# Mutating a helical minibinder against an Arc family DNA-binding protein

A lone tyrosine, the only one in its chain, sits on a helix of the target, an Arc family DNA-binding protein from Mesorhizobium. It belongs to a long, mostly helical site where leucines, valines and phenylalanines lie among polar and charged residues.

Target sequence: MSRSPRPSFHVRLPPELKARLEAVRGGKSLNREVVDRLERSFGEDLASRFGEVIAAYLAPLDDEERAKVVDLASELAAMLMAKPRKRAP

Starting minibinder, with 78 residues and three helices: SIEEAFERLLKILPEPFRKKLRVIKHQYEAYRPFIEELEEEEEEAEEEDEEEVIARILEYIRMYRSELEAYAALLLSQ

Co-folded model of the target and the binder:
């Protein structure tokens, strides 16, 4: 709802980065492509770090205790990698 | 919810792993509102200052990512 004026700023993308983004964006805007890539990068990075912590924890556990943690961990990893919904249900 | 999943795992994991999971949760919490704000601006913007917005986004990520990576490395070294 609220709006505020934004400062004007002279900013440039490195030309190589811009060209790479243009080559892969297809029908999306440049901003959308950047946002999609940032979201994907953070989600994948977080899921990878999460997996390393869980694997280290699971190593000494018996099969029964592992099963409890694996299910919950898999659910969380999927959530970390999931893209936010654009519409509310 | 993702928040509930984090809390359930934090309850299960012992202290060395709990600290590491807390770092990951912090990183998620820092990035999530930032991405949501960017998507909101993308939907409102009509091709104005697009390159400026993208460059500012990249600078913010470099600042926050570096600090979060340093903190995560410290916690993982224990």
């Amino acid at each position: 709802m609220s709006r505020s004026p934004r400062p004007s700023f002279h900013v440039r993308l490195p030309p190589e980065l811009k060209a790479r983004l243009e080559a892969v964006r297809g029908g999306k805007s440049l901003n959308r492509e950047v946002v999609d890539r940032l979201e994907r990068s953070f989600g994948e990075d977080l899921a990878s770090r999460f997996g390393e912590v869980i694997a280290a924890y699971l190593a000494p556990l018996d099969d029964e205790e592992r099963a409890k943690v694996v299910d919950l961990a898999s659910e969380l990893a999927a959530m970390l990698m999931a893209k936010p919904r654009k519409r509310a249900p | 919810s993702i928040e509930e999943a984090f809390e359930r795992l934090l309850k299960i994991l012992p202290e060395p792993f709990r600290k590491k999971l807390r770092v990951i949760k912090h990183q998620y919490e820092a990035y999530r509102p930032f991405i949501e704000e960017l998507e909101e601006e993308e939907e409102e913007a009509e091709e104005e200052d697009e390159e400026e917005v993208i460059a500012r986004i990249l600078e913010y990520i470099r600042m926050y990512r570096s600090e979060l990576e340093a903190y995560a490395a410290l916690l993982l070294s224990q």

All structures and binding outcomes described here come from computational prediction, and none has been measured. Each design is made from the running best, initially the starting sequence, and is compared with it.

## Design 1: F17I

The mutation F17I, in the binder's second helix, is predicted to be damaging. Phe17 lies against the target's Val53, Ala56 and that lone tyrosine, Tyr57, but with isoleucine the binder cannot be placed reliably. Isoleucine is hydrophobic too, so the loss may reflect shape: a short, branched side chain cannot cover the same surface as a flat ring.

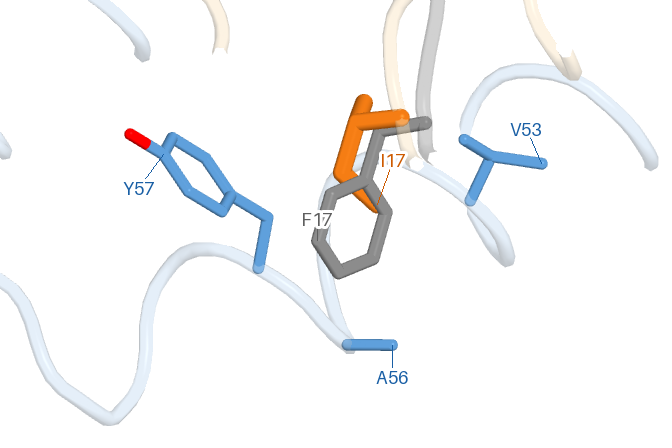
F17I beside target Val53, Ala56 and Tyr57, with the old side chain in gray, the new one in orange and target residues in blue. Here and below, any dashes link polar atoms that lie close in one sampled model; some don't hold up in repeat predictions, and the text doesn't count them.

## Design 2: F17M

With F17M, the modelled interface deteriorates. No dependable complex emerges, so the contacts of methionine are unknown. It is longer and more flexible than isoleucine, yet it also fails to replace the ring against target Val53, Ala56 and Tyr57, which suggests a preference for an aromatic partner. Phe17 stays.

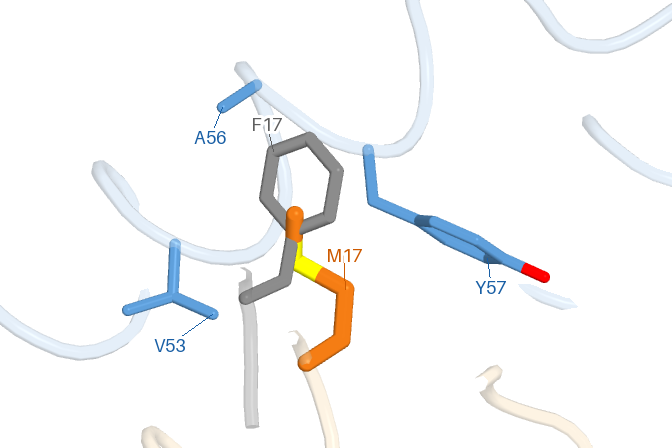
F17M with target Val53, Ala56 and Tyr57.

## Design 3: Y28L + R65K

The pair Y28L + R65K underperforms in silico. In the running best, Tyr28 of the second helix rests on target Leu46 and Leu80, while Arg65 of the third only grazes target Ser41 and Asp45. The variant has no convincing binding mode. Losing the tyrosine's bulk is a plausible cause, but the two mutations cannot be judged separately, and neither is kept.

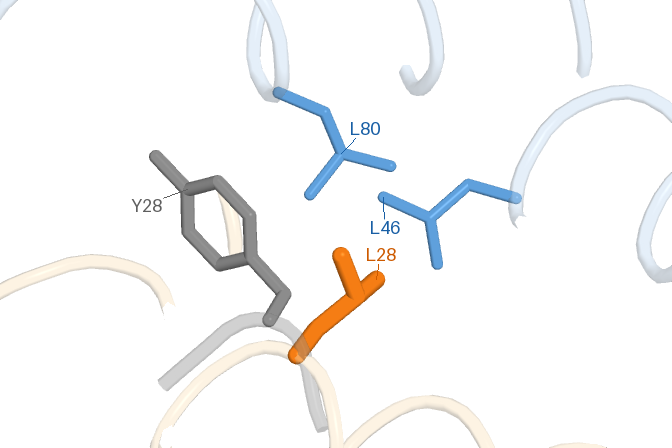
Y28L with target Leu46 and Leu80.

## Design 4: F17Q + E52K

Combining F17Q + E52K is predicted to be damaging. Glutamine puts a polar amide where the ring met target Val53, Ala56 and Tyr57, and lysine reverses a third-helix charge that had no persistent partner on the target. The binder's placement becomes uncertain. This agrees with a need for the ring at binder position 17, although the charge reversal may contribute.

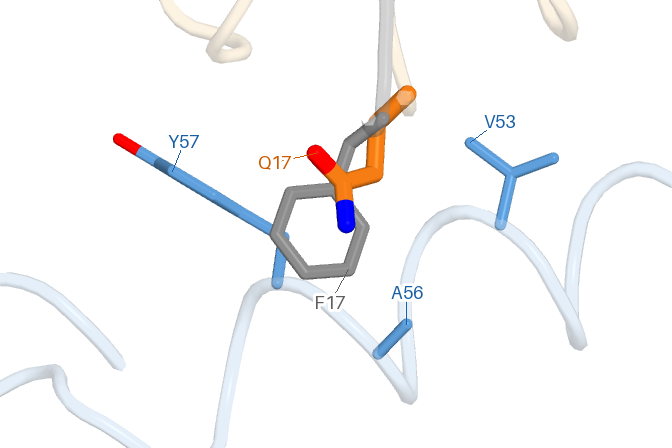
F17Q with target Val53, Ala56 and Tyr57.

## Design 5: R8L + I54Q

The modelled interface deteriorates under R8L + I54Q. Binder Arg8, in the first helix, leans on target Leu72, and binder Ile54, in the third, nestles among target Leu13, Leu30, Asn31 and Val34. Burying an amide among these mostly nonpolar neighbours could be costly, but without a trustworthy structure or separate variants, the blame cannot be assigned.

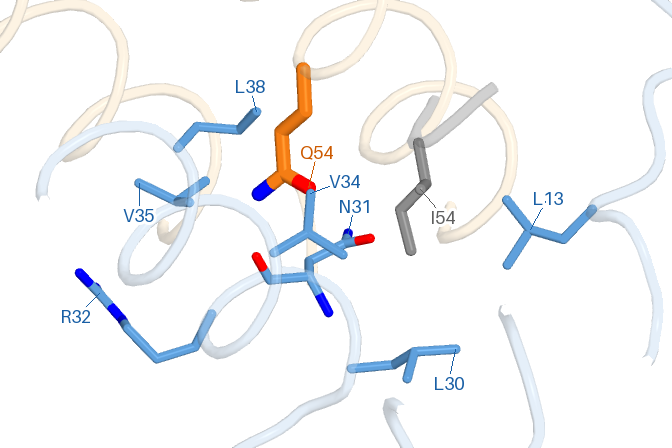
I54Q, superimposed on the earlier design's pose, with target residues including Leu13, Leu30, Asn31 and Val34.

## Design 6: I24M

I24M underperforms the running best in silico. Ile24, in the binder's second helix, sits against target Arg49 and Phe50, and the methionine variant yields no reliable arrangement of the two chains. A compact, branched side chain may suit this spot better than a flexible one, which gives up more freedom when buried.

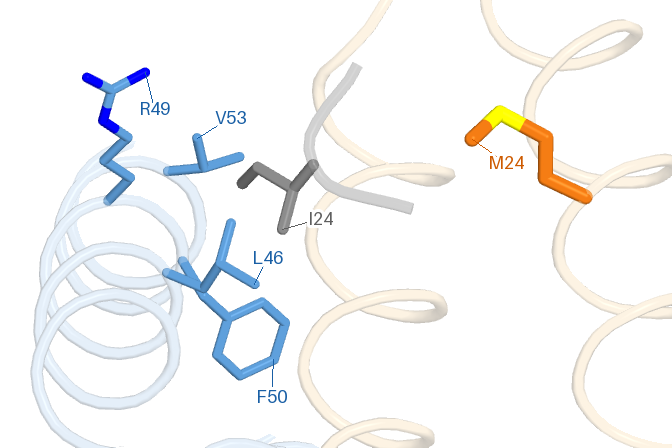
I24M, overlaid on the earlier design's pose, with target Leu46, Arg49, Phe50 and Val53.

## Design 7: L38I

The isomer exchange L38I is predicted to be damaging. The binder's Leu38 touches target Val35 from the second helix; after the mutation, the complex is too uncertain to interpret. Isoleucine has the same volume but branches closer to the backbone, which could disturb either the local fit or the helix.

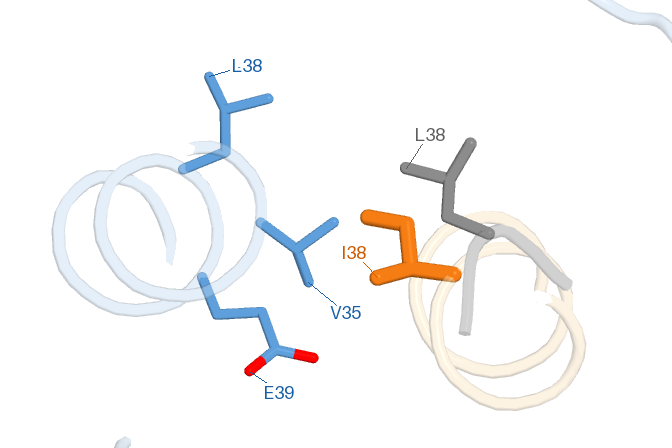
L38I on the binder, with the target's Val35, Leu38 and Glu39.

## Design 8: K20Y

With K20Y, the design underperforms in silico. Lys20 of the second helix lies along target Val53, a contact that lysine's methylene groups can supply while its charge stays in water. A rigid ring may not manage the same, though no credible complex is available to check. The starting sequence remains the running best.

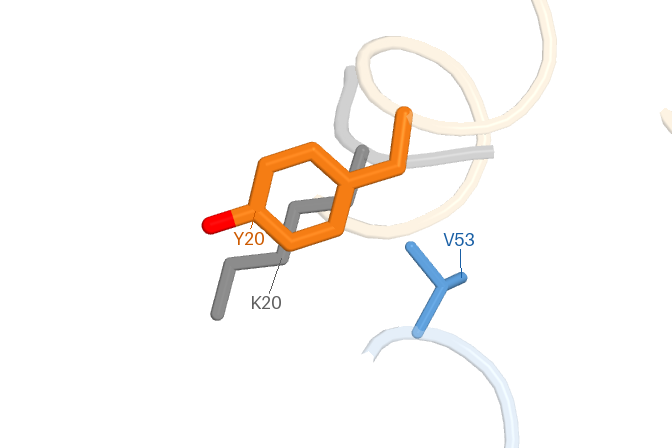
K20Y with target Val53.

## Design 9: E42V

The modelled interface improves with E42V. Glu42, late in the binder's second helix, forms a hydrogen bond to target Ser29 and touches target Asn31 and Arg32. Valine retains only the contact with Asn31. Elsewhere, binder Val53 reaches target Asn31 and binder Leu58 reaches target Leu13, while binder Ile61 leaves target Phe42.

A hydrogen bond does not always repay the cost of stripping water from a carboxylate. The small, neutral valine may avoid that cost and let neighbouring residues settle. E42V is carried forward.

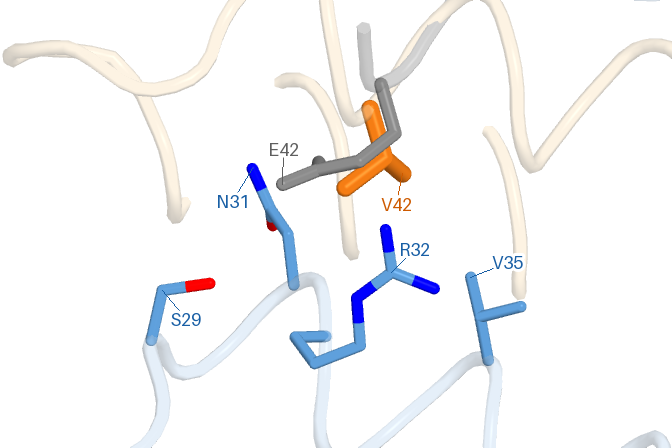
E42V with target Ser29, Asn31, Arg32 and Val35.

## Design 10: E39L

E39L is predicted to be tolerated, with no clear gain. The binder's Glu39, in the second helix, forms a salt bridge with target Arg32 and touches Val35, but it also lies near the target's acidic Asp36 and Glu39. Leucine keeps the Val35 contact, and binder Leu58 picks up target Val11. Removing an attraction together with a repulsion may leave the balance even. The mutation is not kept.

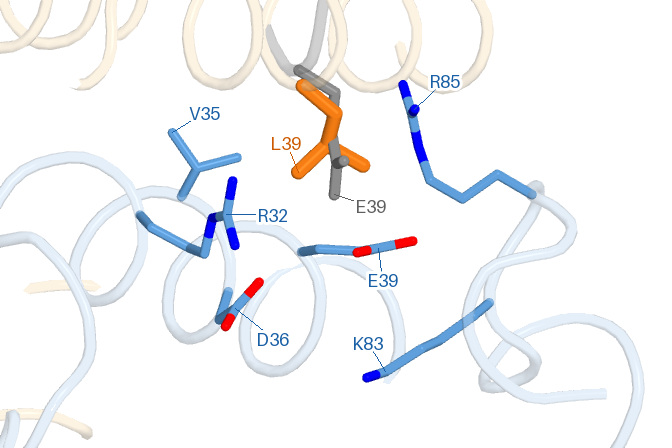
E39L on the binder, with target residues including Arg32, Val35, Asp36 and Glu39.

## Design 11: I2L + M63I

In silico, I2L + M63I performs about as well as the running best. In the first helix, leucine preserves the contacts of Ile2 with target Leu76 and Met79 but not Leu80. Binder Arg32 also parts from target Pro84. Position 63, in the third helix, has no lasting contact in either form. The pair appears to conserve enough hydrophobic packing, but it is not adopted.

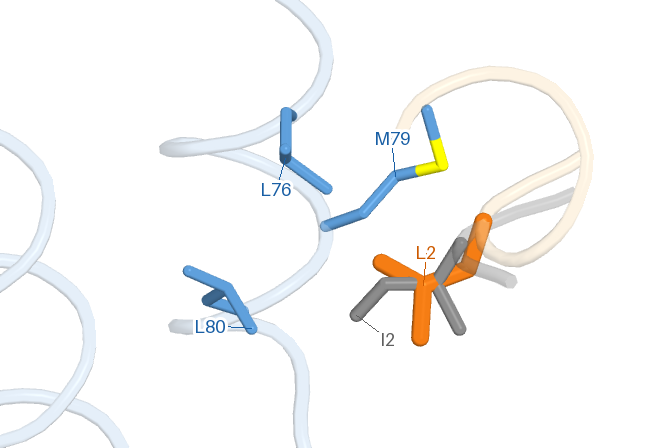
I2L with target Leu76, Met79 and Leu80.

## Design 12: L75M

The modelled interface holds level with L75M. Neither side chain at this third-helix position engages the target consistently, which probably explains the indifference. Binder Leu58 gains a contact with target Val11 without evident benefit, and the running best still carries E42V alone.

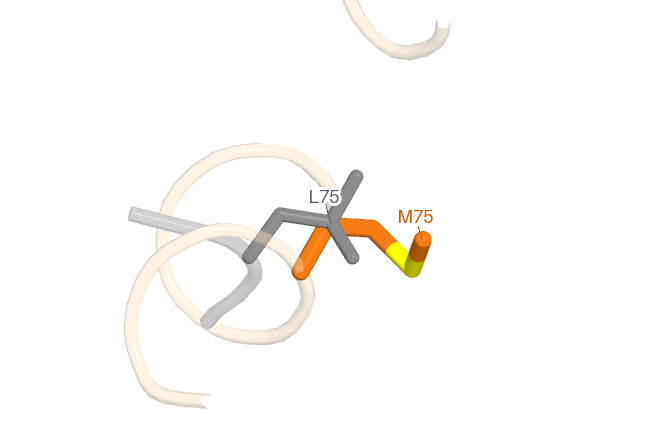
L75M, with the old binder overlaid on the new pose and no target residue near enough to draw.

## Design 13: I54A + I61A

The double mutation I54A + I61A is predicted to be advantageous. Both positions lie in the third helix. Ala54 keeps the isoleucine's contacts with target Leu13 and Leu30, and a backbone hydrogen bond replaces its packing against target Asn31. Ala61 still touches target Leu38.

The changes spread further. Binder Tyr31, Phe34 and Glu50 gain contacts with target Leu46, Phe42 and Leu30, respectively. Binder Glu39 draws away from target Val35 and Asp36, and binder Leu58 from target Leu13. Alanine is small and favors helices, so it may let this helix seat more comfortably, though neither mutation can be credited alone. Both join the running best.

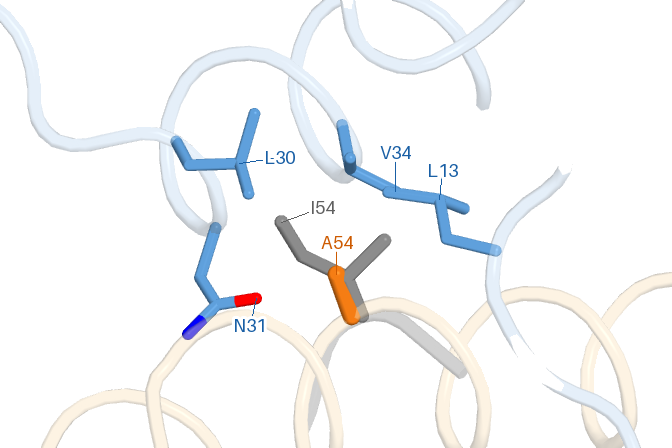
I54A with target Leu13, Leu30, Asn31 and Val34.

## Design 14: Y60R

Y60R outperforms the running best in silico. Neither tyrosine nor arginine at this third-helix position holds a steady contact with the target. Elsewhere, binder Tyr28 loses target Leu46, binder Ala54 loses target Leu30, and binder Glu39 again approaches the like charge of target Asp36. These contacts do not explain the gain. Y60R is carried forward.

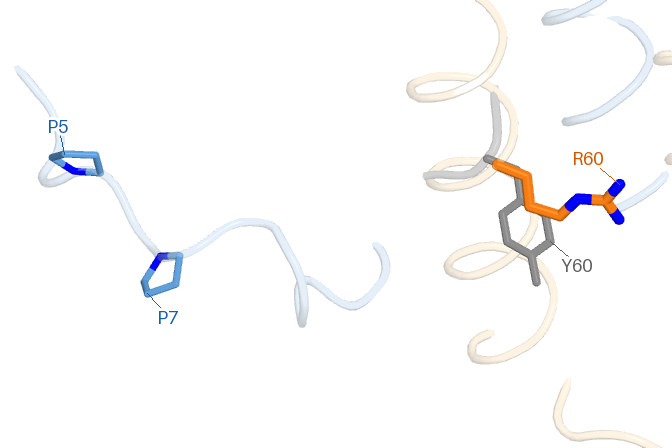
Y60R with target Pro5 and Pro7.

## Design 15: D49Y

D49Y is predicted to be tolerated, leaving performance about the same. Asp49, in the loop before the binder's third helix, only brushes target Arg12, and tyrosine finds no regular partner. Binder Glu50 loses its backbone hydrogen bond to target Asn31. A large ring presumably adds little without a surface to cover, and Asp49 is retained.

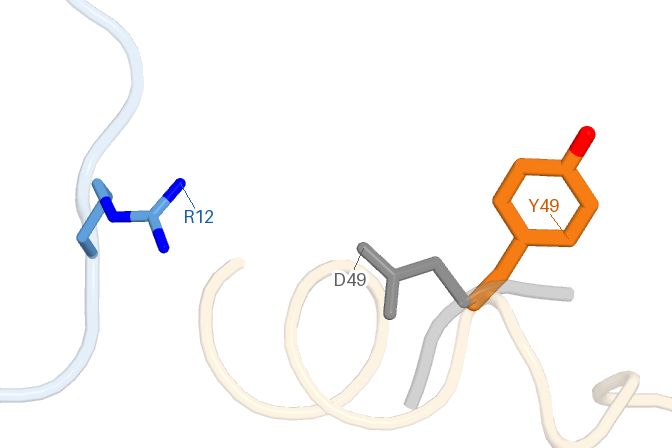
D49Y with target Arg12.

## Design 16: F34M + L58V

With F34M + L58V, the modelled interface deteriorates. Phe34 of the second helix rests on target Phe42, whereas methionine makes no stable contact. Leu58 of the third helix packs against target Val34 and Leu38, whereas the shorter valine only skims target Leu13 and Val34. Binder Tyr64 also loses target Phe42.

Binder Tyr28 and Ala54 regain target Leu46 and Leu30, respectively, but this apparently does not offset the thinner hydrophobic packing. Either mutation or both may be responsible, and the pair is dropped.

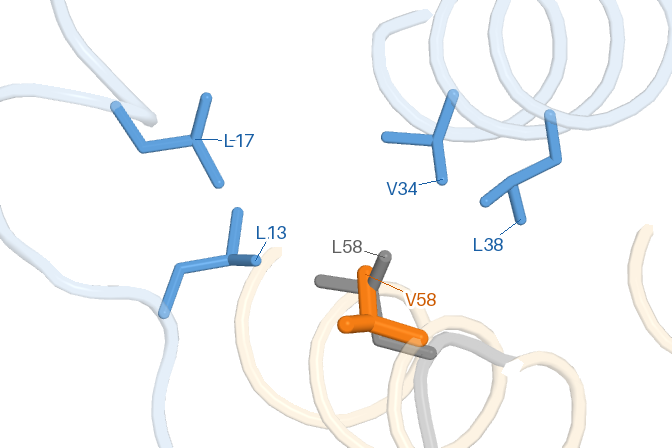
L58V with target Leu13, Leu17, Val34 and Leu38.

## Design 17: Y28V

Y28V underperforms in silico. Tyr28 in the running best touches target Leu80, and valine touches both Leu46 and Leu80. However, binder Ile2 loses target Leu76 and Leu80, and binder Glu69 comes near the like charge of target Asp45. The large ring may help maintain the spacing of the surrounding helices, an interpretation that also fits the design containing Y28L. Tyr28 stays.

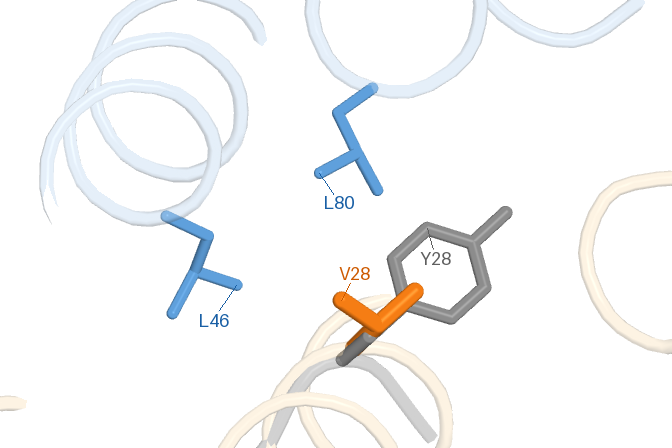
Y28V with target Leu46 and Leu80.

## Design 18: D49Q + E50I

D49Q + E50I is predicted to be damaging. Glu50, at the start of the third helix, lies against target Leu30, forms a hydrogen bond to that residue's backbone, and makes a backbone hydrogen bond to target Asn31. Isoleucine merely touches Asn31, and the bond from binder Ala54 to Asn31 disappears as well. In the binder's loop, Gln49 loses the aspartate's faint contact with target Arg12.

The lost hydrogen bonds seem to outweigh both the relief of repulsion between binder Glu50 and target Glu22 and the extra packing by binder Tyr28 and Leu58. The effects of the two mutations are not separated, and neither is kept.

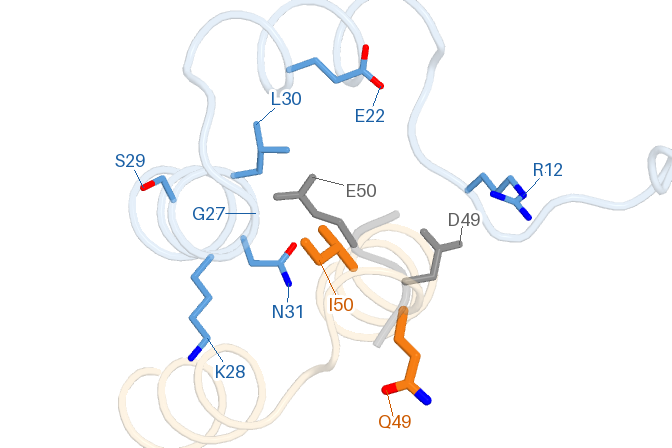
E50I and D49Q with target residues including Arg12, Glu22, Leu30 and Asn31.

## Design 19: E39L

Made in the present running best, E39L is again predicted to be tolerated without clear benefit. Binder Glu39 now has no salt bridge but remains near the target's Asp36 and Glu39. Leucine removes that like-charge pairing and lies against target Arg32 and Val35. The exchange looks favorable, so the contacts do not account for the unchanged outcome. The glutamate stays.

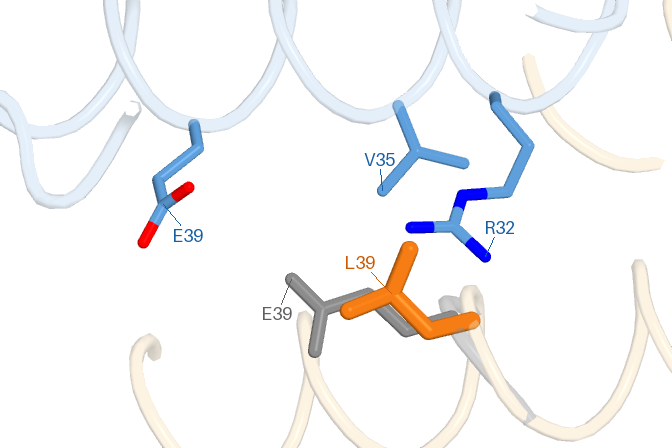
E39L on the binder, with the target's Arg32, Val35 and Glu39.

## The design with E42V + I54A + Y60R + I61A

The best design overall is Design 14, which carries E42V + I54A + Y60R + I61A. It far outperforms the starting sequence in silico, and its interface is predicted with confidence.

Final sequence: SIEEAFERLLKILPEPFRKKLRVIKHQYEAYRPFIEELEEEVEEAEEEDEEEVAARILERARMYRSELEAYAALLLSQ

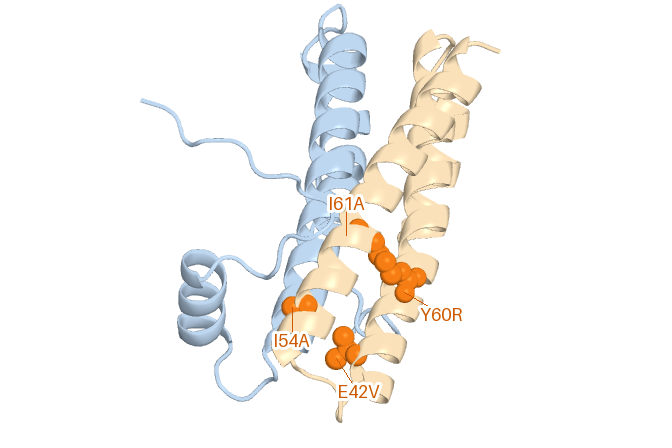
The whole final complex, with the target in pale blue, the binder in pale orange and side chains that differ from the start as orange spheres.

## What this target wants from a binder

The predictions favor a long hydrophobic face spread across all three helices. The binder's Ile2, Phe6 and Leu9 gather around target Leu76, Phe17 meets target Tyr57, Ile24 meets target Phe50, and Tyr28 meets target Leu80. Binder Tyr31, Phe34 and Tyr64 surround target Phe42, while binder Leu38 and Leu58 cover the target's Val34, Val35 and Leu38. Single mutations support aromatic rings at binder positions 17 and 28, isoleucine at 24, leucine at 38 and lysine over tyrosine at 20. Phe34 and Leu58 are supported only as a pair.

Near target Asn31 and along its helix, the predictions favor small side chains: valine at binder position 42 and alanines, tested together, at 54 and 61. Polar contacts complete the modelled interface. Binder Glu50 forms hydrogen bonds with target Leu30 and Asn31, and binder Glu43, Glu51, Glu52, Arg65 and Glu69 form salt bridges with target Arg32, Lys18, Arg12, Asp45 and Arg49, respectively. Arginine is preferred to tyrosine at binder position 60, for no reason visible in the contacts.

The predictions argue against trimming the aromatic side chains at the interface, giving up the acidic pair at binder positions 49 and 50, or assuming that similar hydrophobic residues are interchangeable. Adding leucine at binder position 39 or tyrosine at 49 brings no predicted gain.